# Mutating a minibinder against a Variovorax hydroperoxide resistance regulator

The target was the organic hydroperoxide resistance transcriptional regulator of an unclassified Variovorax, or possibly one domain of it. Its site consisted mostly of helices, with adjoining loops, and mixed arginines with polar and nonpolar side chains.

Target sequence: MSTTFAHRNLPRLLLQAREAVMAHTRPSLREHSLSDQQWRVLRVLGEHGAVETGRVAREAFILGPSLTGVLSRMERDGLIQRSRHPDDQRSTMIEATAQGRKLVKRLSTTIEAHYDWMEQKLGKAKLMQVYALLDELIALEQP

Starting binder, 65 residues: MEILFKLEGEDLKMYALKKDGKFYFWTNDGILEGTIDLTEEVVKEFEDDPDYAFEESYYKFLLQQ

Computed backbone of the complex, before any changes:
């Protein structure tokens, strides 16, 4: 059958794949009263330590209008704390609290089990290829 | 038409709406504008965590484009 496009809609396929992967962990997050957004914030903070709010949004892929609400709920729940940026008093730094770090550690076993399941289904070699191919796509630059 | 929830930024606007007994998500991100249907279950999610519900709805909207 002839179509207008010879290639699959890659951007849409990537969005579908992202959702499918995130859906694996969502029930476990809900058991701990965490949203996908909150988990992504905690992962960024665990990886980088204290970071400014703008970087949190970029690294955790939080929609701009949602950032204040997401962080306020996490602060209310004792998962993160705020401070002023040491070099720019208008900037706010975000870091995980001890409670937030404990929650990440508690969930890490379950989250890693989901990755183990995915590895079992795909095979280790294929999963490593997926990582490598995604890195290559991200690194592409064209004149 | 009744706006139940809204979340607006400089470049992204999103509303949860009720019209004629049905629920909708509307967005304008500066490039795309449109709606998708919402279920009553999703509307309950807006009450519990509007930021999450907006993100879920926006993502679903993008997948339909």
């Amino acid at each position: 059958m002839s179509t207008t496009f010879a290639h699959r809609n890659l951007p849409r396929l990537l969005l579908q794949a992202r959702e499918a992967v995130m859906a694996h962990t969502r029930p476990s997050l809900r058991e701990h009263s965490l949203s996908d957004q909150q988990w992504r914030v905690l992962r960024v903070l665990g990886e980088h330590g204290a970071v400014e709010t703008g970087r949190v949004a970029r690294e955790a892929f939080i929609l701009g209008p949602s950032l204040t609400g997401v962080l306020s709920r996490m602060e209310r729940d004792g998962l993160i704390q705020r401070s002023r940026h040491p070099d720019d008093q208008r900037s706010t730094m975000i870091e995980a609290t001890a409670q937030g770090r404990k929650l990440v550690k508690r969930l890490s076993t379950t989250i890693e089990a989901h990755y183990d399941w995915m590895e079992q289904k795909l095979g280790k070699a294929k999963l490593m290829q997926v990582y490598a191919l995604l890195d290559e796509l991200i690194a592409l630059e064209q004149p | 038409m009744e706006i139940l929830f809204k979340l607006e930024g400089e470049d992204l606007k999103m509303y949860a709406l009720k019209k004629d007994g049905k629920f909708y998500f509307w967005t304008n991100d500066g490039i795309l504008e449109g709606t998708i249907d919402l279920t009553e279950e999703v509307v309950k999610e807006f009450e519990d965590d509007p930021d999450y519900a907006f993100e879920e709805s926006y993502y679903k909207f993008l997948l339909q484009q």

The binder presented mainly its second helix. Its Asp51 and Glu55 formed salt bridges with the target's Arg73 and Arg40, respectively, while its Tyr59, Leu62 and Leu63 lay against the target's Leu15. Nearer the binder's N-terminus, Leu7 and Leu12 covered the target's Pro65.

All structures and binding effects described here were computed, and none was measured. Each step introduced mutations into the baseline, the best binder so far, and was compared with it.

## Step 1: Thr7, Leu51, Ser55 and Trp63

Threonine in place of Leu7, leucine in place of Asp51, serine in place of Glu55 and tryptophan in place of Leu63 decreased predicted affinity sharply. No reliable binding pose emerged. The mutations removed the acids paired with the target's Arg73 and Arg40 and altered leucines resting on its Pro65 and Leu15, so the loss could not be assigned to any one of them.

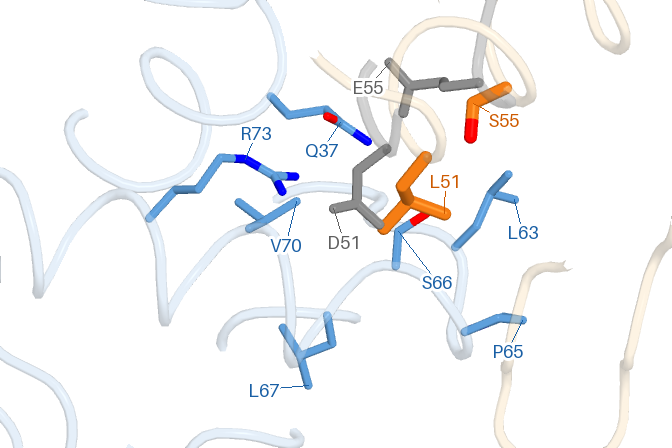
Leucine in place of Asp51 and serine in place of Glu55, overlaid on the baseline pose near the target's Gln37, Ser66 and Arg73, with old side chains gray, new ones orange and target residues blue. In every panel, a dashed line is a polar contact in that particular model; the description keeps to bonds found in a majority of the models.

## Step 2: Gln52

With glutamine in place of Tyr52, the design ranked lower. The tyrosine, in the second helix, had hydrogen-bonded to the target's Arg26 and lain against its Ser35 and Asp36. The variant could not be placed with confidence, leaving glutamine's contacts unknown.

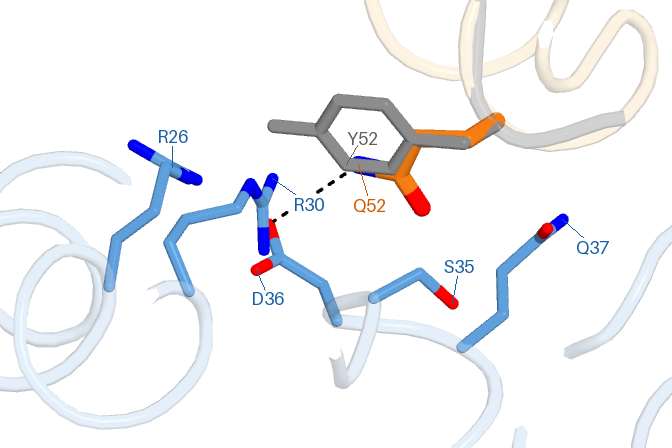
Glutamine in place of Tyr52, with the target's Arg26, Ser35, Asp36 and Gln37.

## Step 3: Lys8

Lysine in place of Glu8 was predicted to be very harmful, and the pose became uncertain. This first-strand glutamate had only grazed the target's Pro65, so its contacts did not explain the effect of reversing its charge.

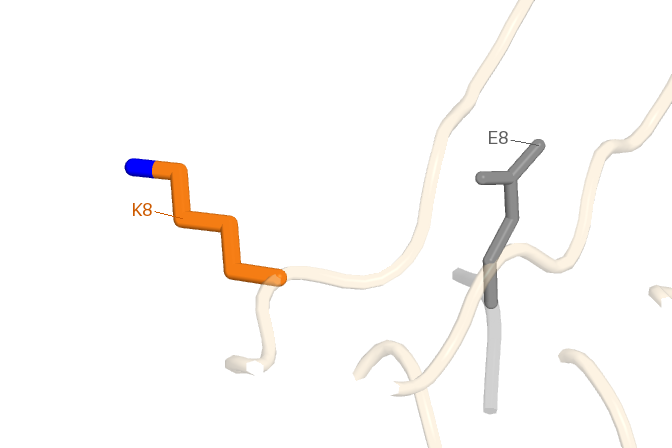
Lysine in place of Glu8, overlaid on the baseline pose, with no target residue near enough to be drawn.

## Step 4: Val27 and Gln52

Predicted affinity increased with valine in place of Thr27 and glutamine in place of Tyr52. Gln52 gave up the tyrosine's bond to the target's Arg26, but stayed against its Ser35 and Asp36 and hydrogen-bonded to the backbone of its Asp36 and Gln37. The binder's Glu55 gained a hydrogen bond to that same Gln37, though it also neared the target's acidic Asp36. The binder's Glu56 lost both its salt bridge to the target's Arg26 and an unfavorable approach to its Glu19.

Glutamine alone had ranked lower, so the valine made the difference in this pairing. Neither residue at position 27, in the third strand, touched the target consistently. Valine suits strands and may have steadied the binder's fold. Both mutations entered the baseline.

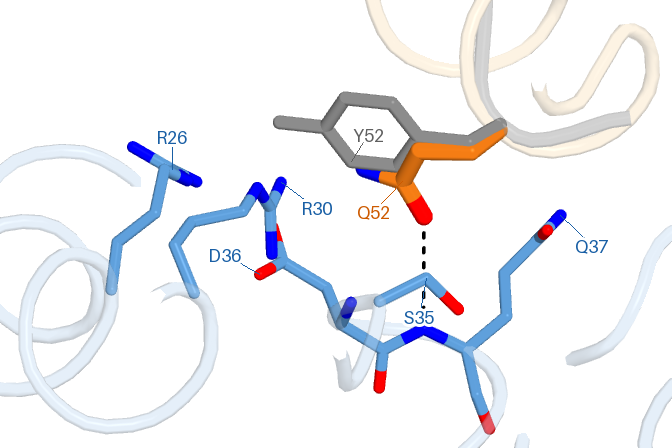
Glutamine in place of Tyr52, beside the target's Ser35, Asp36 and Gln37.

## Step 5: Asp7 and Phe51

Aspartate in place of Leu7 with phenylalanine in place of Asp51 ranked far lower and gave no dependable pose. The first put a charge where leucine had covered the target's Pro65. The second put a bulky ring where aspartate had bonded to the target's Ser66 and Arg73. Either could have been responsible.

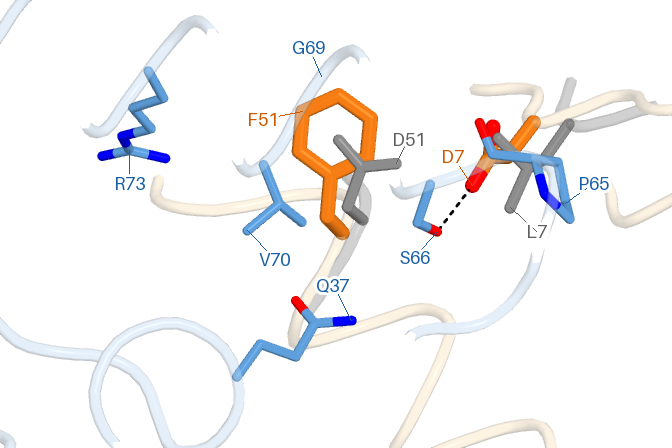
Aspartate in place of Leu7 and phenylalanine in place of Asp51, near the target's Pro65, Ser66 and Arg73.

## Step 6: Lys8, Leu51, Pro52 and Ser56

Lysine in place of Glu8, leucine in place of Asp51, proline in place of Gln52 and serine in place of Glu56 caused a large decrease in predicted affinity. The pose was unresolved. The acids at 51 and 56 had paired with the target's Arg73 and Arg30, and proline lacks the backbone NH that may have held the target's Gln37. These possible causes could not be separated.

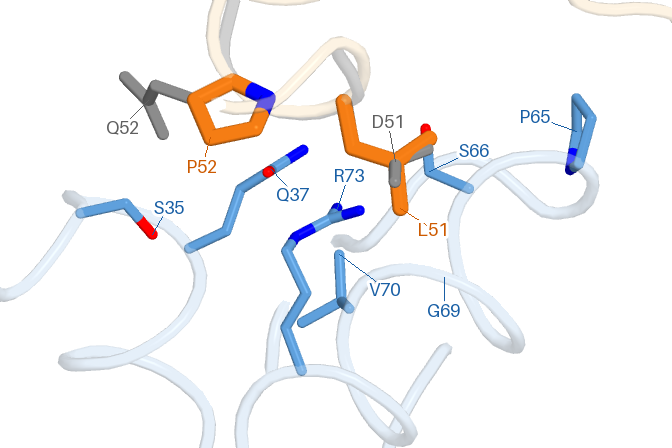
Leucine in place of Asp51 and proline in place of Gln52, overlaid on the baseline pose near the target's Ser35, Gln37 and Arg73.

## Step 7: Asp55

Aspartate in place of Glu55 was predicted to be strongly harmful. It kept the salt bridge to the target's Arg40 but lost the hydrogen bond to its Gln37, and the binder's Asp51 lost its backbone bond to that glutamine too. Charge alone was apparently insufficient: glutamate's extra methylene may have supplied the reach to engage both partners.

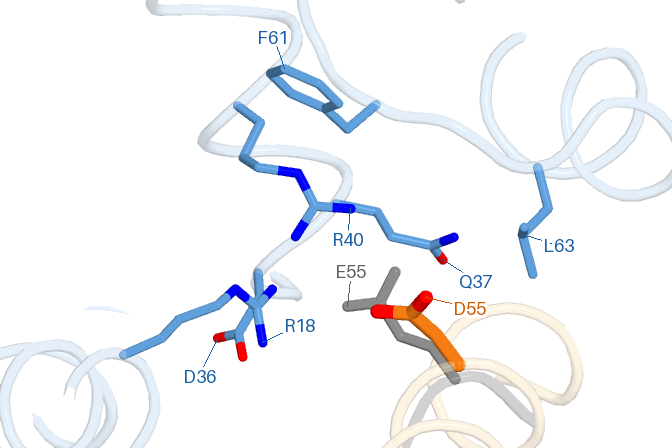
Aspartate in place of Glu55, with the target's Asp36, Gln37 and Arg40.

## Step 8: Ile63

Isoleucine in place of Leu63 left predicted affinity essentially unchanged. At the end of the second helix, both isomers lay against the target's Leu15 and Gln16 and made a backbone hydrogen bond to its Arg12. A new salt bridge from the binder's Glu55 to the target's Arg18 brought no evident gain, and the baseline kept leucine.

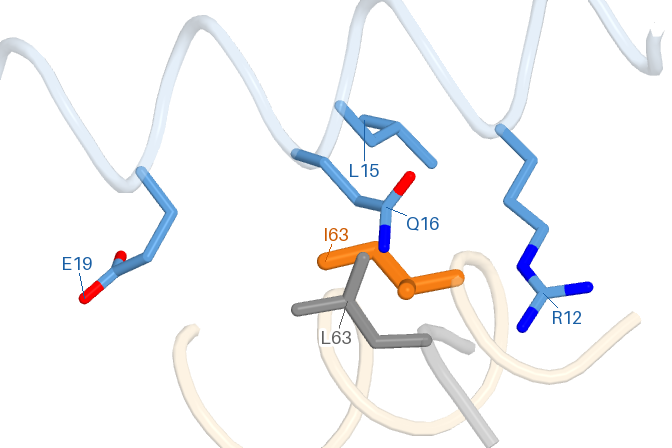
Isoleucine in place of Leu63, beside the target's Arg12, Leu15 and Gln16.

## Step 9: Val8 and His51

The design ranked lower with valine in place of Glu8 and histidine in place of Asp51. Position 8 still only brushed the target's Pro65. Histidine preserved the hydrogen bonds to the target's Gln37 and Ser66 but lost the salt bridge to its Arg73. That loss was a plausible cause, although the valine's share was unknown. New bonds from the binder's Asp48 and Glu56 to the target's Arg73 and Arg26 did not compensate.

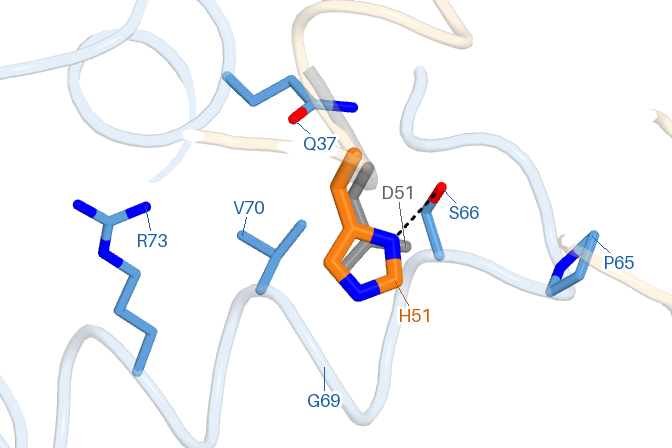
Histidine in place of Asp51, with the target's Gln37, Ser66 and Arg73.

## Step 10: Ile62 and Phe63

Isoleucine in place of Leu62 and phenylalanine in place of Leu63 lowered predicted affinity greatly. Both still touched the target's Leu15, but the ring contacted its Glu19 instead of its Gln16. Side-chain shape may have mattered here, though such modest contact changes hardly explained so large a drop.

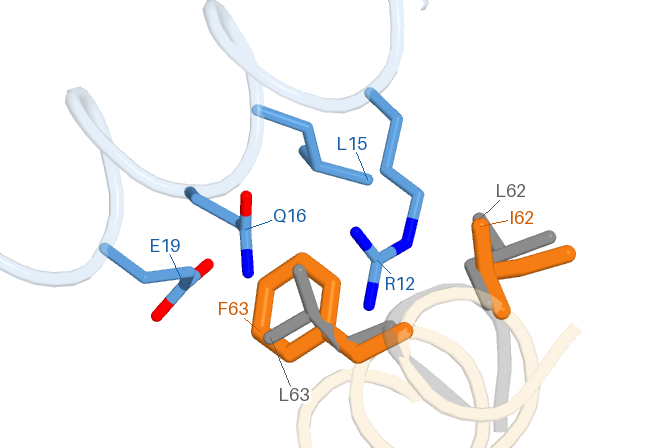
Isoleucine in place of Leu62 and phenylalanine in place of Leu63, near the target's Leu15, Gln16 and Glu19.

## Step 11: Ile9

With isoleucine in place of Gly9, the design ranked much lower and had no trustworthy pose. This loop glycine had made only slight contact with the target's Pro65. Glycine permits backbone angles that branched residues resist, so isoleucine may have distorted the loop.

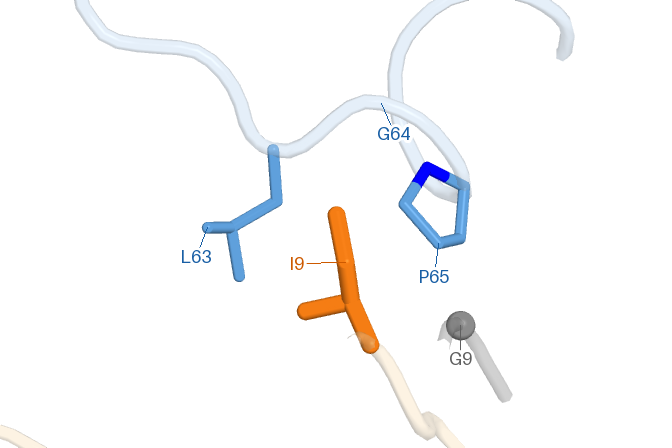
Isoleucine in place of Gly9, near the target's Leu63, Gly64 and Pro65.

## Step 12: Val7

Valine in place of Leu7 decreased predicted affinity. Leucine had reached from the first strand to the target's Pro65 and Ser66, whereas valine touched only the proline. The shorter side chain probably covered this surface less fully.

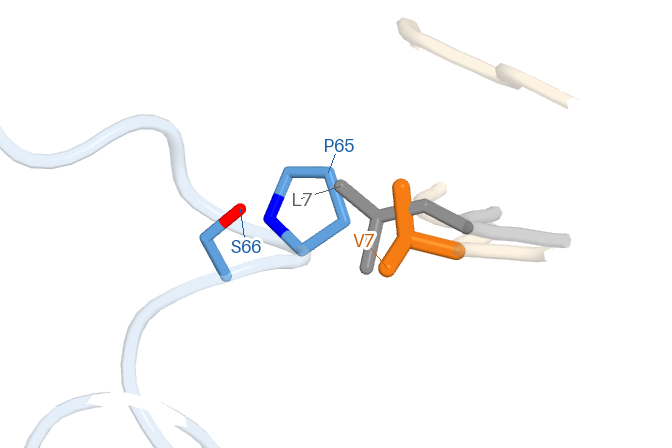
Valine in place of Leu7, with the target's Pro65 and Ser66.

## Step 13: Trp48

Tryptophan in place of Asp48 was predicted to be helpful. The aspartate, in the first helix, had had no consistent target contact, whereas the indole spread across the target's Arg30, Ser33, Leu34 and Ser35. The binder's Glu45 and Glu56 also gained salt bridges to the target's Arg30 and Arg26, while its Asp49 and Asp51 lost some packing. The broad ring probably helped by extending the interface, and it joined the baseline.

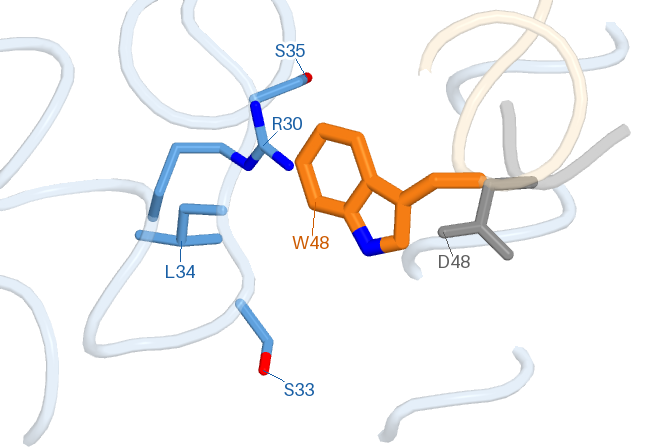
Tryptophan in place of Asp48, with the target's Arg30, Ser33, Leu34 and Ser35.

## Step 14: Met55

Predicted affinity fell steeply with methionine in place of Glu55, and no convincing pose remained. Methionine is long enough, but it cannot reproduce the salt bridge to the target's Arg40 and is a poor hydrogen-bond partner for its Gln37. Together with step 7, this suggested that the position needed both length and a carboxylate.

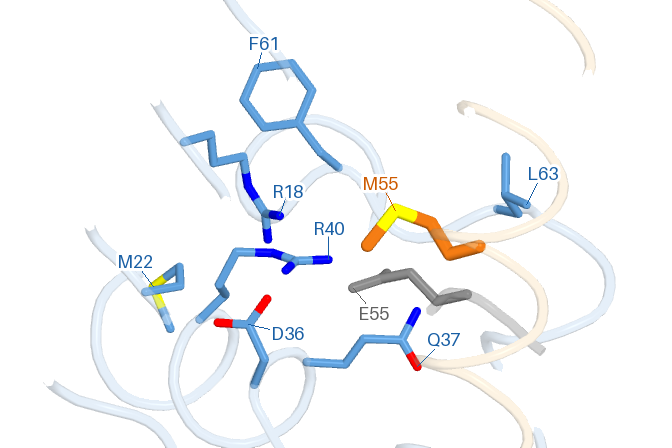
Methionine in place of Glu55, near the target's Arg18, Gln37 and Arg40.

## Step 15: Lys8 and Ile63

Lysine in place of Glu8 with isoleucine in place of Leu63 was predicted to be harmless, ranking about level with the baseline, which was retained. Lysine merely skimmed the target's Pro65, and isoleucine kept leucine's contacts. The contrast with step 3 suggested that the lysine's effect depended on the rest of the binder.

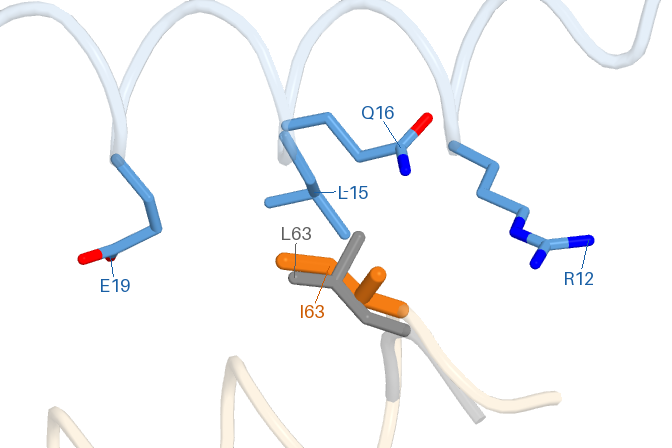
Isoleucine in place of Leu63, near the target's Arg12, Leu15 and Gln16.

## Step 16: Lys8, Lys11, Asp56 and Ile63

Lysine in place of Glu8, lysine in place of Asp11, aspartate in place of Glu56 and isoleucine in place of Leu63 ranked higher. All four were carried forward. Step 15 implied that the gain required Lys11, Asp56 or both.

The contacts offered little explanation. Position 11, in a loop, still had no lasting target contact. Asp56 lost the salt bridge to the target's Arg26 and remained near its like-charged Asp36, while Ile63 lost the backbone bond to the target's Arg12. The binder's Gln52 gained packing against the target's Gln37, but its Glu45 and Tyr59 parted from the target's Arg30 and Leu15.

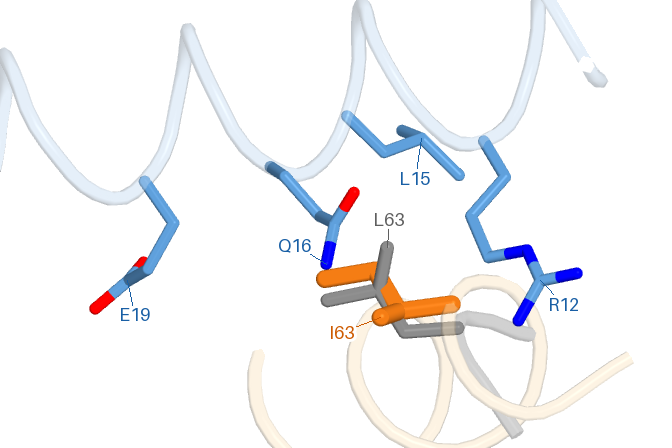
Isoleucine in place of Leu63, with the target's Arg12, Leu15, Gln16 and Glu19.

## Step 17: Ile12, Phe14, Glu50 and Phe62

Isoleucine in place of Leu12, phenylalanine in place of Met14, glutamate in place of Pro50 and phenylalanine in place of Leu62 were together predicted to be very harmful, leaving the pose in doubt. The binder's Leu12 had rested on the target's Leu63 and Pro65, and its Leu62 on the target's Leu15; the other two had been marginal contacts. Disturbed packing was plausible, but no mutation could be singled out.

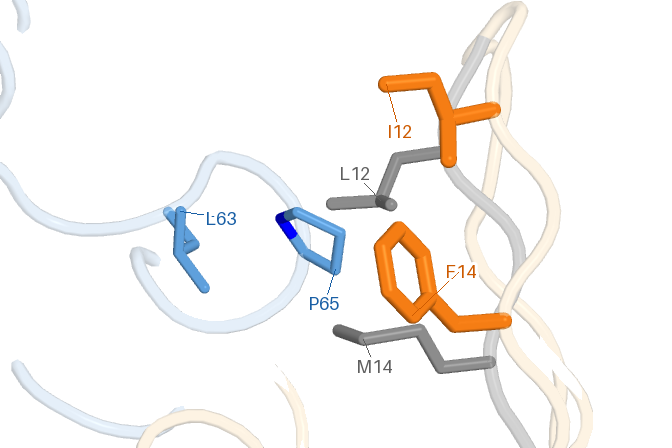
Isoleucine in place of Leu12 and phenylalanine in place of Met14, near the target's Leu63 and Pro65.

## The resulting design

The best design came from step 16. It carried Lys8, Lys11, Val27, Trp48, Gln52, Asp56 and Ile63, had a confidently modelled interface, and ranked far higher than the starting binder.

Final binder sequence: MEILFKLKGEKLKMYALKKDGKFYFWVNDGILEGTIDLTEEVVKEFEWDPDQAFEDSYYKFLIQQ

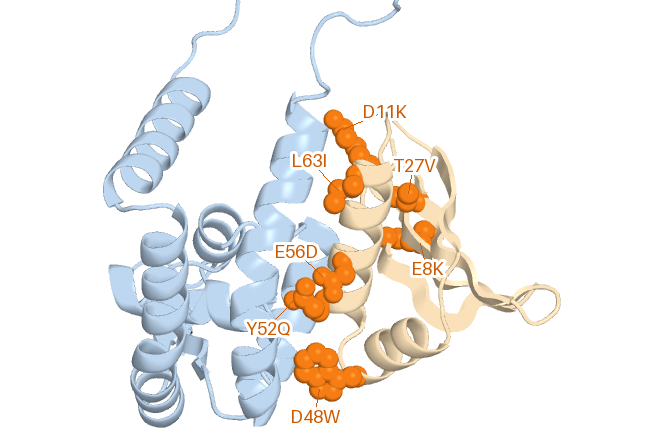
The final complex, with the target pale blue, the binder pale orange and side chains that differ from the start as orange spheres.

## What the target wants from a binder

The predictions favored a polar center organized around the target's Gln37. Binder position 55 called for glutamate, which reached both that glutamine and the target's Arg40. Aspartate at 51 engaged the target's Ser66 and Arg73, and every replacement ranked lower, although none was tested alone. Glutamine at 52 bonded to the target's backbone but was favored only alongside the binder's Val27.

Around this center, the predictions favored nonpolar packing: tryptophan at 48 over the target's Arg30 to Ser35, leucine at 7 on its Pro65 and Ser66, and leucine or isoleucine at 63 on its Leu15 and Gln16. The binder's Leu12 and Leu62 supplied further packing and were changed only in combinations.

The predictions argued against shortening position 7, shortening or neutralizing position 55, and putting a bulky branched residue at Gly9. Aromatic rings at 62 or 63 appeared only in much lower-ranked combinations and warranted caution. Extra salt bridges at the edges did not reliably raise predicted affinity, whereas residues scarcely touching the target could shift it considerably.